Designing a nanobody against 4a-hydroxytetrahydrobiopterin dehydratase

A glutamate flanked by leucines marks the helical site on this Polynucleobacter enzyme where our nanobody sits. Every structure and binding outcome here is a prediction, untested by experiment.

Target: MRPLSKSNPPNSLNDFIADLPDWQVSADSKVLSREFIFPDFKSAFQFMSLCANLAEELNHHPDWSNSWNRVAVSLTTHSANALTQLDLTMAKTMDQFSKDVLAG

Starting nanobody: QVQLVESGGGLVQPGGSLRLSCAASGFTISNNIMSWVRQAPGEGFEWVSSIFPRGLKLDGDSAKGRFTTSRDDAKNTLYLQMSNLQPEDTGVYYCATGGLAFIIDEFKSWGQGTQVTVSS

Backbone model:
Amino acid sequence: MRPLSKSNPPNSLNDFIADLPDWQVSADSKVLSREFIFPDFKSAFQFMSLCANLAEELNHHPDWSNSWNRVAVSLTTHSANALTQLDLTMAKTMDQFSKDVLAG
Amino acid sequence: QVQLVESGGGLVQPGGSLRLSCAASGFTISNNIMSWVRQAPGEGFEWVSSIFPRGLKLDGDSAKGRFTTSRDDAKNTLYLQMSNLQPEDTGVYYCATGGLAFIIDEFKSWGQGTQVTVSS
Repeated sequence: MRPLSKSNPPNSLNDFIADLPDWQVSADSKVLSREFIFPDFKSAFQFMSLCANLAEELNHHPDWSNSWNRVAVSLTTHSANALTQLDLTMAKTMDQFSKDVLAG
Repeated sequence: QVQLVESGGGLVQPGGSLRLSCAASGFTISNNIMSWVRQAPGEGFEWVSSIFPRGLKLDGDSAKGRFTTSRDDAKNTLYLQMSNLQPEDTGVYYCATGGLAFIIDEFKSWGQGTQVTVSS
């Protein structure tokens, strides 16, 4: 028995982006970007390590860079030439990982 | 054919514990994102937790600190260990797969659910 579907349609891309207030959407709506800032390099690297594990789990990898305590992240799905649910899942999970690292 | 069968639900008093099982057939759970979802009476679905093929676990707010998701790859079975249950945890608990964590509308295969009732 499959649980009943909701009467509302699935969230649109814009609805998912509304759940990501700290991310910027590019002018062509194809890229999500955010810069994460940590107290030190060790915290930034811990965040990146968690995100790397997620990227391997999803087989979906960010375009990102690290400079000292900052991690700049850009997400897109190249095969779709667009944002997909993979990008949204990664962005939301990265937000949580950032909170986890900052809390200690 | 993909099948998911939940079991282990029941009536428990507040503060109690339950262990839910989800026996999977027709596919290998360790190759898939496996999720627990619940539905309280009269409410929509709430994502509870997920475990990823390589072992990453993500927990929803309701699960953090109280629920532990695990799997036994040899038995092809997913588990949810629930502790310190409260009346708000009452609902039908489903296992699901075929989508990404917490994006419930993308889950393609669902079990029939097992009822958890927390009441004095």

Numbering runs sequentially along each chain rather than by an antibody scheme. The nanobody's CDR2 loop meets that glutamate, target Glu57, while CDR3 lies around target Thr89. Each candidate is compared with the parent, the best design so far. Replaced residues are always the binder's, and the residues they touch are the target's.

Candidate 1 has tyrosine in place of Phe102, which packs on Thr89 and Lys92, phenylalanine in place of Ile103, which touches Phe16 and Gln85, and glutamate in place of Lys108, which lacks steady contact. Together these are predicted to benefit binding, and this becomes the parent. Tyr102 adds a hydrogen bond to Thr93, Phe103 reaches Phe16, Leu88 and Thr89, and Glu108 stays clear. Fuller aromatic packing may explain the gain.

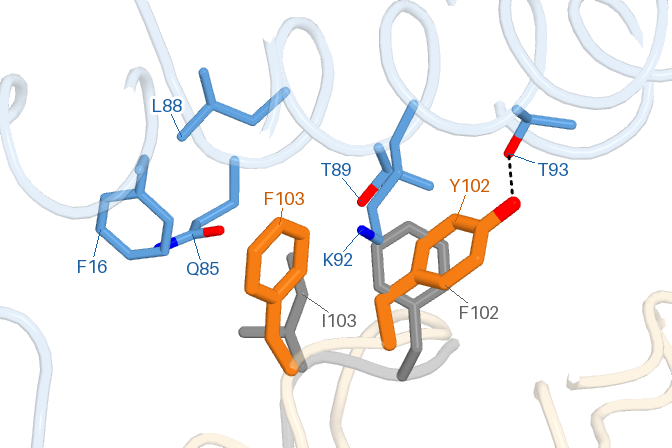
Tyr102 and Phe103 near target Phe16, Thr89 and Thr93, with old side chains gray, new ones orange and target residues blue. Throughout, dashed lines are the polar contacts of just the one model drawn; the discussion ignores those that don't recur across predictions.

Candidate 2 puts glutamine in place of Phe52, tyrosine in place of Pro53 and lysine in place of Gly55. All three meet Glu57, and Phe52 also covers target Leu58. According to the model, binding decreases sharply. No reliable pose emerges; lost nonpolar packing or a distorted CDR2 could be responsible.

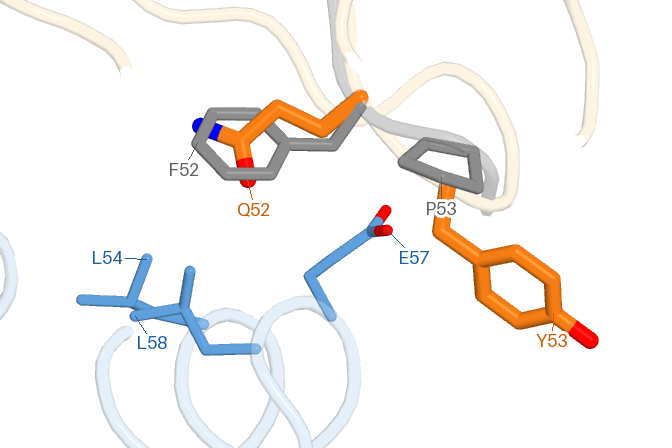
Gln52 and Tyr53 overlaid on the parent's pose, near target Glu57 and Leu58.

Candidate 3 has threonine in place of Leu56 (against Leu54 and Glu57), methionine in place of binder Leu58 (against Thr93 and Phe97) and isoleucine in place of Tyr102 (hydrogen-bonded to Thr93). If these are introduced, binding is expected to weaken greatly. The complex is uncertain, perhaps because packing suffers in both loops.

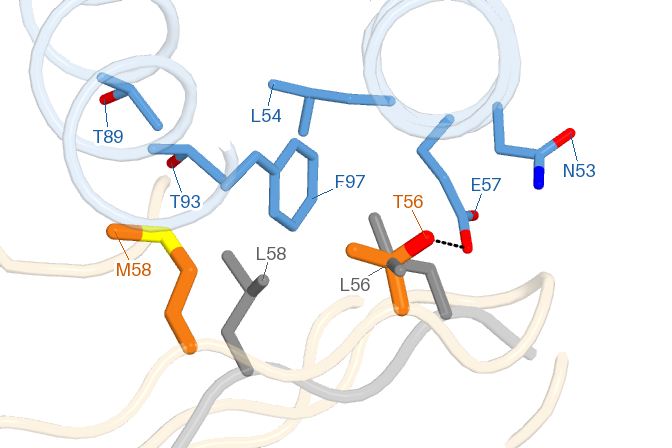
Thr56 and Met58 near target Leu54, Glu57 and Phe97.

Candidate 4 uses isoleucine in place of both Pro53, which grazes Glu57, and Tyr102, which lies along Thr89, with valine in place of Leu100, which touches Gln85 and Leu86. In this model, the binder appears far worse. It finds no dependable placement; the smaller CDR3 side chains may fall short of the helix.

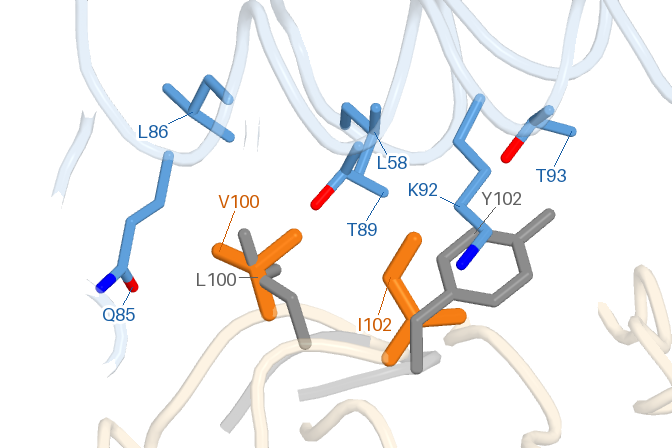
Val100 and Ile102 near target Leu86, Thr89 and Lys92.

Candidate 5 has serine in place of Arg54 (salt-bridged to Glu56), glycine in place of Phe103 (against Phe16) and serine in place of Asp105 (against Pro9). These replacements are predicted to be very detrimental. The pose is unresolved, plausibly because so much side-chain surface disappears.

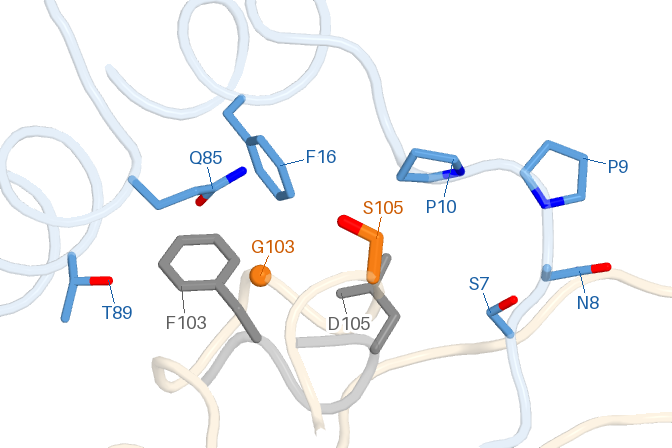
Gly103 and Ser105 near target Pro9 and Phe16.

Candidate 6 puts arginine in place of Phe52, which covers Glu57 and Leu58, serine in place of Ala101, which brushes Thr89, and asparagine in place of Ile104, which lacks a steady partner. According to the model, binding falls steeply, with no trustworthy pose. Arginine might complement the glutamate but probably suits the leucine poorly.

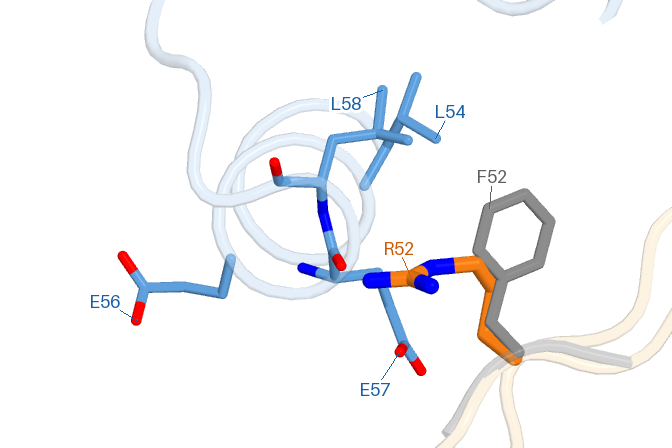
Arg52 overlaid on the parent's pose, near target Glu57 and Leu58.

Candidate 7 has lysine in place of Arg54 (salt-bridged to Glu56) and serine in place of both Leu56 (against Leu54 and Glu57) and Leu100 (against Gln85 and Leu86). With these introduced, binding is expected to weaken greatly. Lys54 holds Glu57 but loses the salt bridge, and both serines only skim the target. Lost leucine packing likely outweighs a new hydrogen bond from binder Glu106 to Gln85.

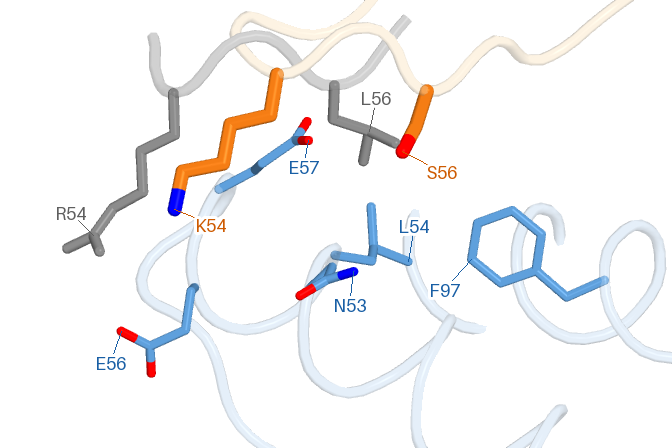
Ser56 and Lys54 near target Leu54, Glu56 and Glu57.

Candidate 8 uses alanine in place of Phe52, tyrosine in place of Gly55 and arginine in place of Leu56. The phenylalanine packs on Glu57, and the other two hydrogen-bond to it through backbone. The modelled binder appears much worse and has no settled pose. The loop may no longer fit around the glutamate.

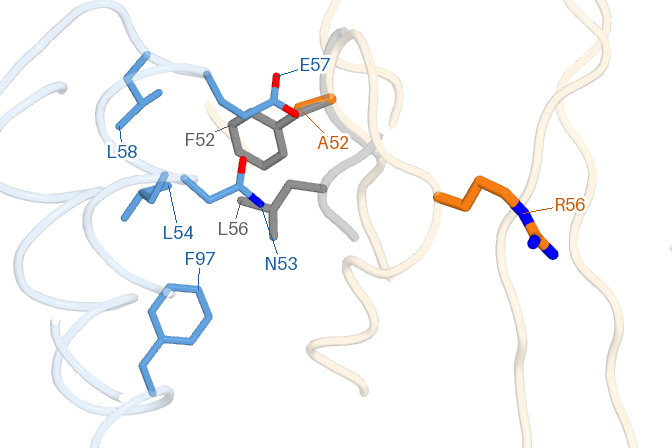
Arg56 and Ala52 overlaid on the parent's pose, near target Leu54 and Glu57.

Candidate 9 has leucine in place of Pro53, which grazes Glu57, and asparagine in place of Asp105, which rests on Pro9. The pair is predicted to be detrimental. Leu53 gains a backbone hydrogen bond to Glu57 while Asn105 loses contact, so the contacts give no clear explanation.

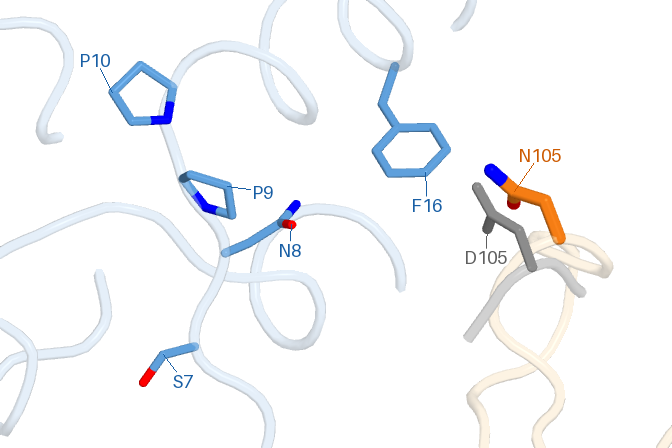
Asn105 near target Pro9 and Pro10.

Candidate 10 puts methionine in place of Phe52 (against Glu57 and Leu58) and leucine in place of Phe103 (against Phe16, Leu88 and Thr89). According to the model, binding decreases. Met52 keeps the old contacts and adds Leu54, but Leu103 touches only Gln85, making that lost ring the likelier cause.

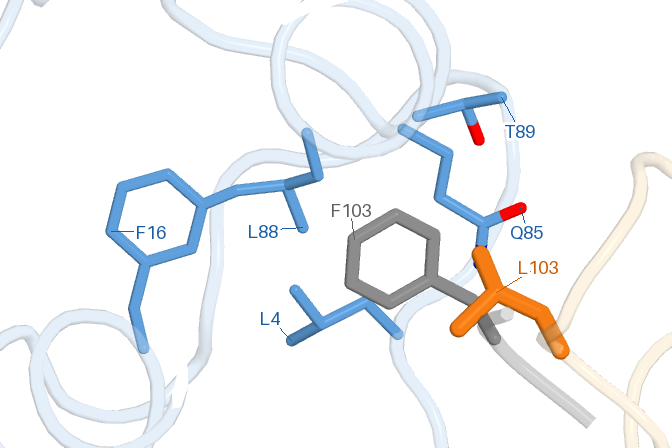
Leu103 near target Phe16, Gln85 and Leu88.

Candidate 11 has lysine in place of Arg54, which pairs with Glu56, and leucine in place of Ala101, which brushes Thr89. If both are introduced, binding is expected to improve, and this becomes the parent. Lys54 gives up the salt bridge but holds Glu57, and Leu101 packs on Thr89, which Phe103 leaves. Binder Phe52 gains Leu54, Tyr102 gains Phe16, and Glu106 hydrogen-bonds to Gln85. A snugger overall fit seems likely, though neither replacement is tested alone.

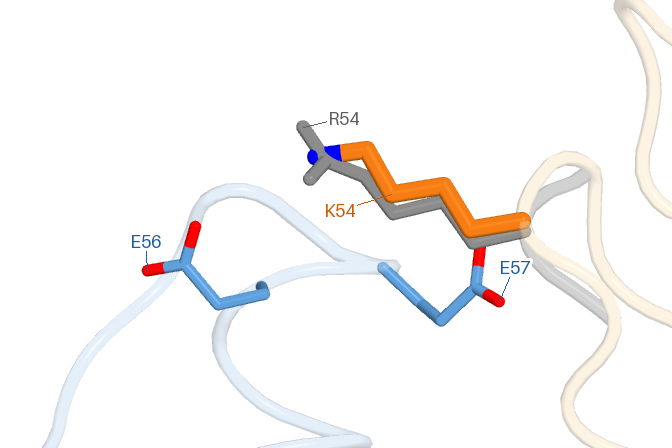
Lys54 beside target Glu56 and Glu57.

Candidate 12 uses glycine in place of Leu100 (against Gln85 and Leu86), valine in place of Tyr102 and isoleucine in place of Phe103 (both against Phe16). In this model, the binder appears far worse. The pose shifts, Gly100 and Val102 lose contact, and Ile103 merely grazes Thr93. A new hydrogen bond from Lys54 to the Glu56 backbone apparently cannot offset the missing bulk.

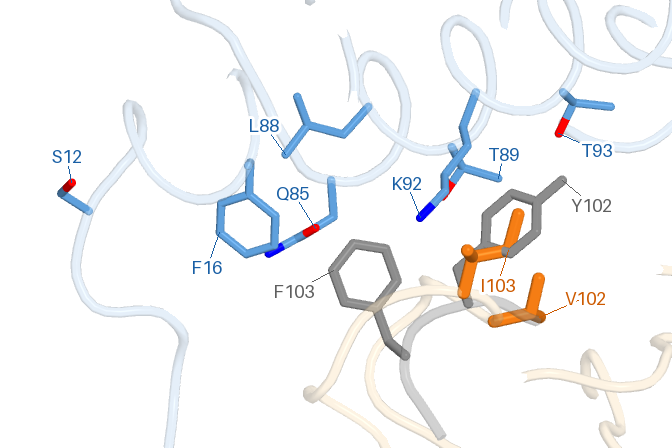
Val102 and Ile103 near target Phe16, Thr89 and Thr93.

Candidate 13 has histidine in place of both Leu56 (against Leu54) and Phe103 (against Phe16 and Leu88), plus aspartate in place of Glu106 (hydrogen-bonded to Gln85). The set is predicted to be very detrimental, leaving the pose uncertain. Polar histidine probably matches these nonpolar patches poorly, and aspartate has less reach.

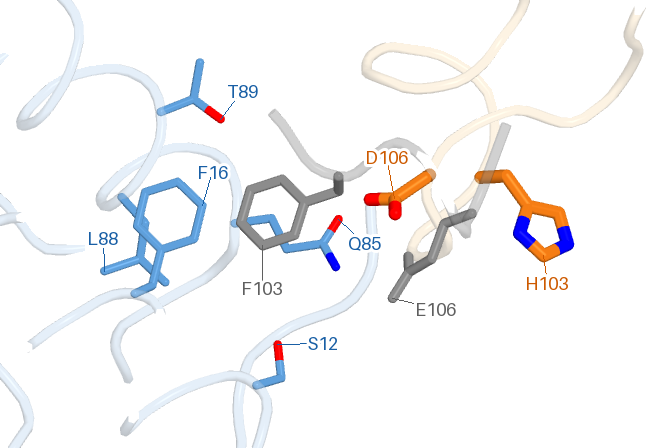
His103 and Asp106 overlaid on the parent's pose, near target Phe16 and Gln85.

Candidate 14 puts glutamate in place of CDR1's Ile33, which grazes Leu58, and tryptophan in place of Phe52, which spans Leu54, Glu57 and Leu58. According to the model, binding drops sharply. Glu33 makes no steady contact and Trp52 retains only Glu57. The larger ring may not fit, or the added charge may be unwelcome.

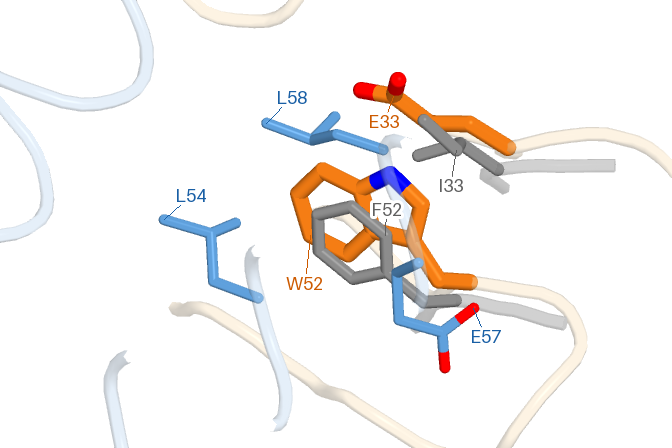
Trp52 and Glu33 near target Leu54, Glu57 and Leu58.

Candidate 15 has asparagine in place of Lys54 (against Glu57) and tyrosine in place of Phe103 (against Phe16, Gln85 and Leu88). With both introduced, binding is expected to weaken greatly. Asn54 hydrogen-bonds to Asn53 and Glu57, but the pose shifts and Tyr103 loses Leu88. Binder Gly55 and Leu56 lose their backbone bonds to Glu57, probably a costly trade.

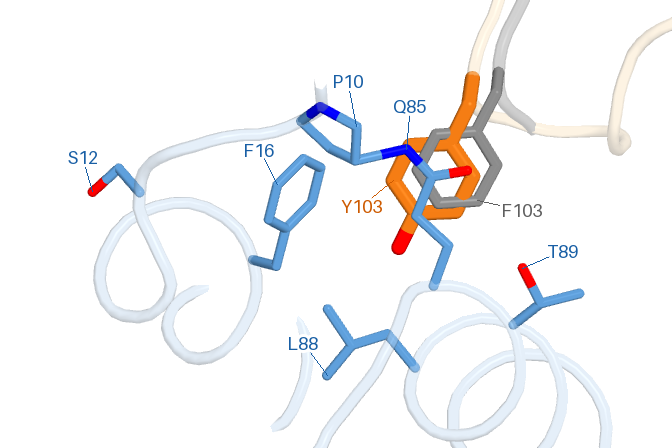
Tyr103 near target Phe16, Gln85 and Leu88.

Candidate 16 uses asparagine in place of Phe52 (against Leu54, Glu57 and Leu58), tyrosine in place of Leu101 (against Thr89) and phenylalanine in place of Tyr102 (hydrogen-bonded to Thr93). The modelled binder appears much worse, with no credible pose. Polarity at 52 or crowding at 101 could explain this.

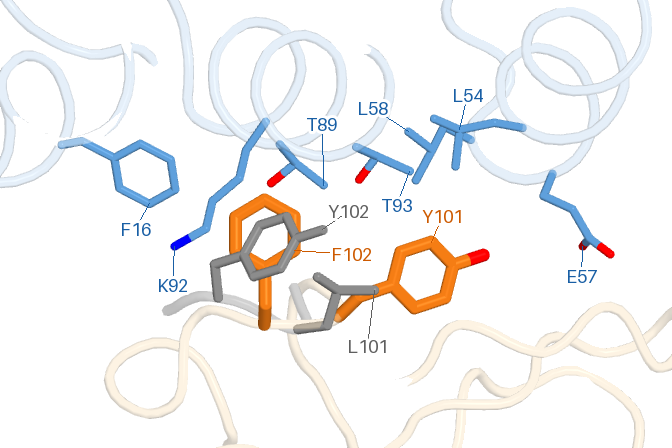
Phe102 and Tyr101 overlaid on the parent's pose, near target Thr89 and Thr93.

Candidate 17 has aspartate in place of CDR1's Asn31, which lacks steady contact, and phenylalanine in place of Tyr102, which hydrogen-bonds to Thr93. The pair is predicted to be roughly neutral, and the parent stays. Asp31 remains clear, while Phe102 loses the bond but still packs on Phe16, Thr89 and Lys92. The ring seems to matter more than its hydroxyl.

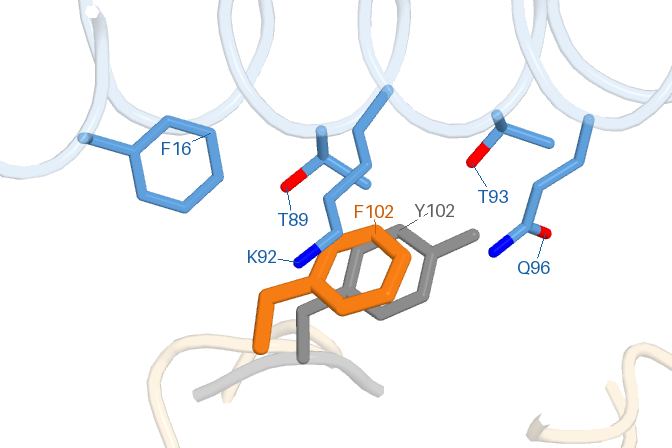
Phe102 near target Phe16, Thr89, Lys92 and Thr93.

Candidate 18 puts valine in place of Tyr102 (against Phe16, Thr89 and Lys92) and tyrosine in place of Phe103 (against Phe16, Gln85 and Leu88). According to the model, binding decreases greatly. Val102 only brushes Thr93, Tyr103 moves to Phe16 and Lys92, and the shifted binder loses Gly55's bond to Glu57. Altering CDR3 apparently unsettles CDR2 too.

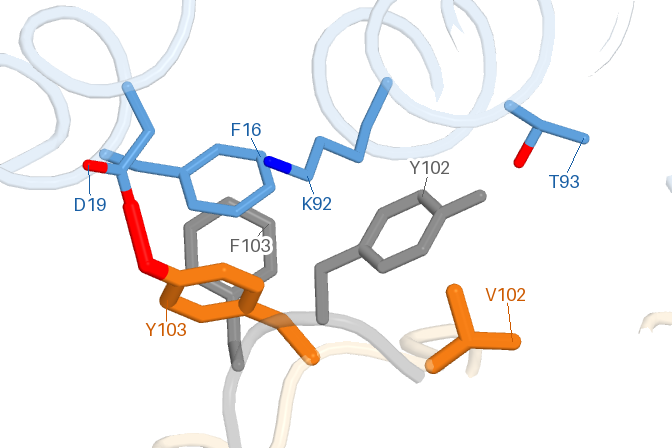
Tyr103 and Val102 near target Phe16 and Lys92, with the parent overlaid on the new pose.

The best design is candidate 11, carrying Lys54, Leu101, Tyr102, Phe103 and Glu108. Its interface is modelled with confidence, and it is predicted to bind far better than the start.

Final nanobody: QVQLVESGGGLVQPGGSLRLSCAASGFTISNNIMSWVRQAPGEGFEWVSSIFPKGLKLDGDSAKGRFTTSRDDAKNTLYLQMSNLQPEDTGVYYCATGGLLYFIDEFESWGQGTQVTVSS

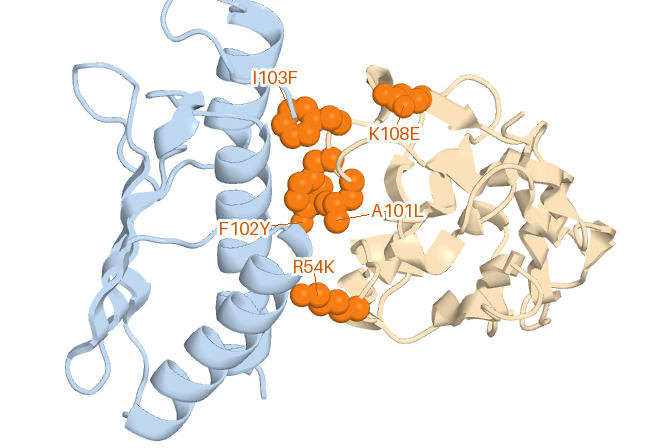
The final complex, target pale blue and binder pale orange, with side chains that differ from the start as orange spheres.

The predictions favor a CDR2 that grips target Glu57 through the backbone of binder Lys54, Gly55 and Leu56. Around it, binder Phe52 and Leu56 cover the target's leucines, and binder Leu58 meets Thr93 and Phe97. The salt bridge to target Glu56 appears dispensable.

In CDR3, they favor leucines at 100 and 101 against target Leu86 and Thr89, an aromatic ring at 102, and phenylalanine at 103 against target Phe16 and Leu88. At the edges, binder Glu106 hydrogen-bonds to target Gln85, and framework Lys64 pairs with target Asp100.

Because replacements come in groups, individual roles remain inferences. Still, the predictions argue against small or polar side chains at binder positions 52, 56 and 100, against losing the ring at 102, and against replacing Phe103, even with tyrosine.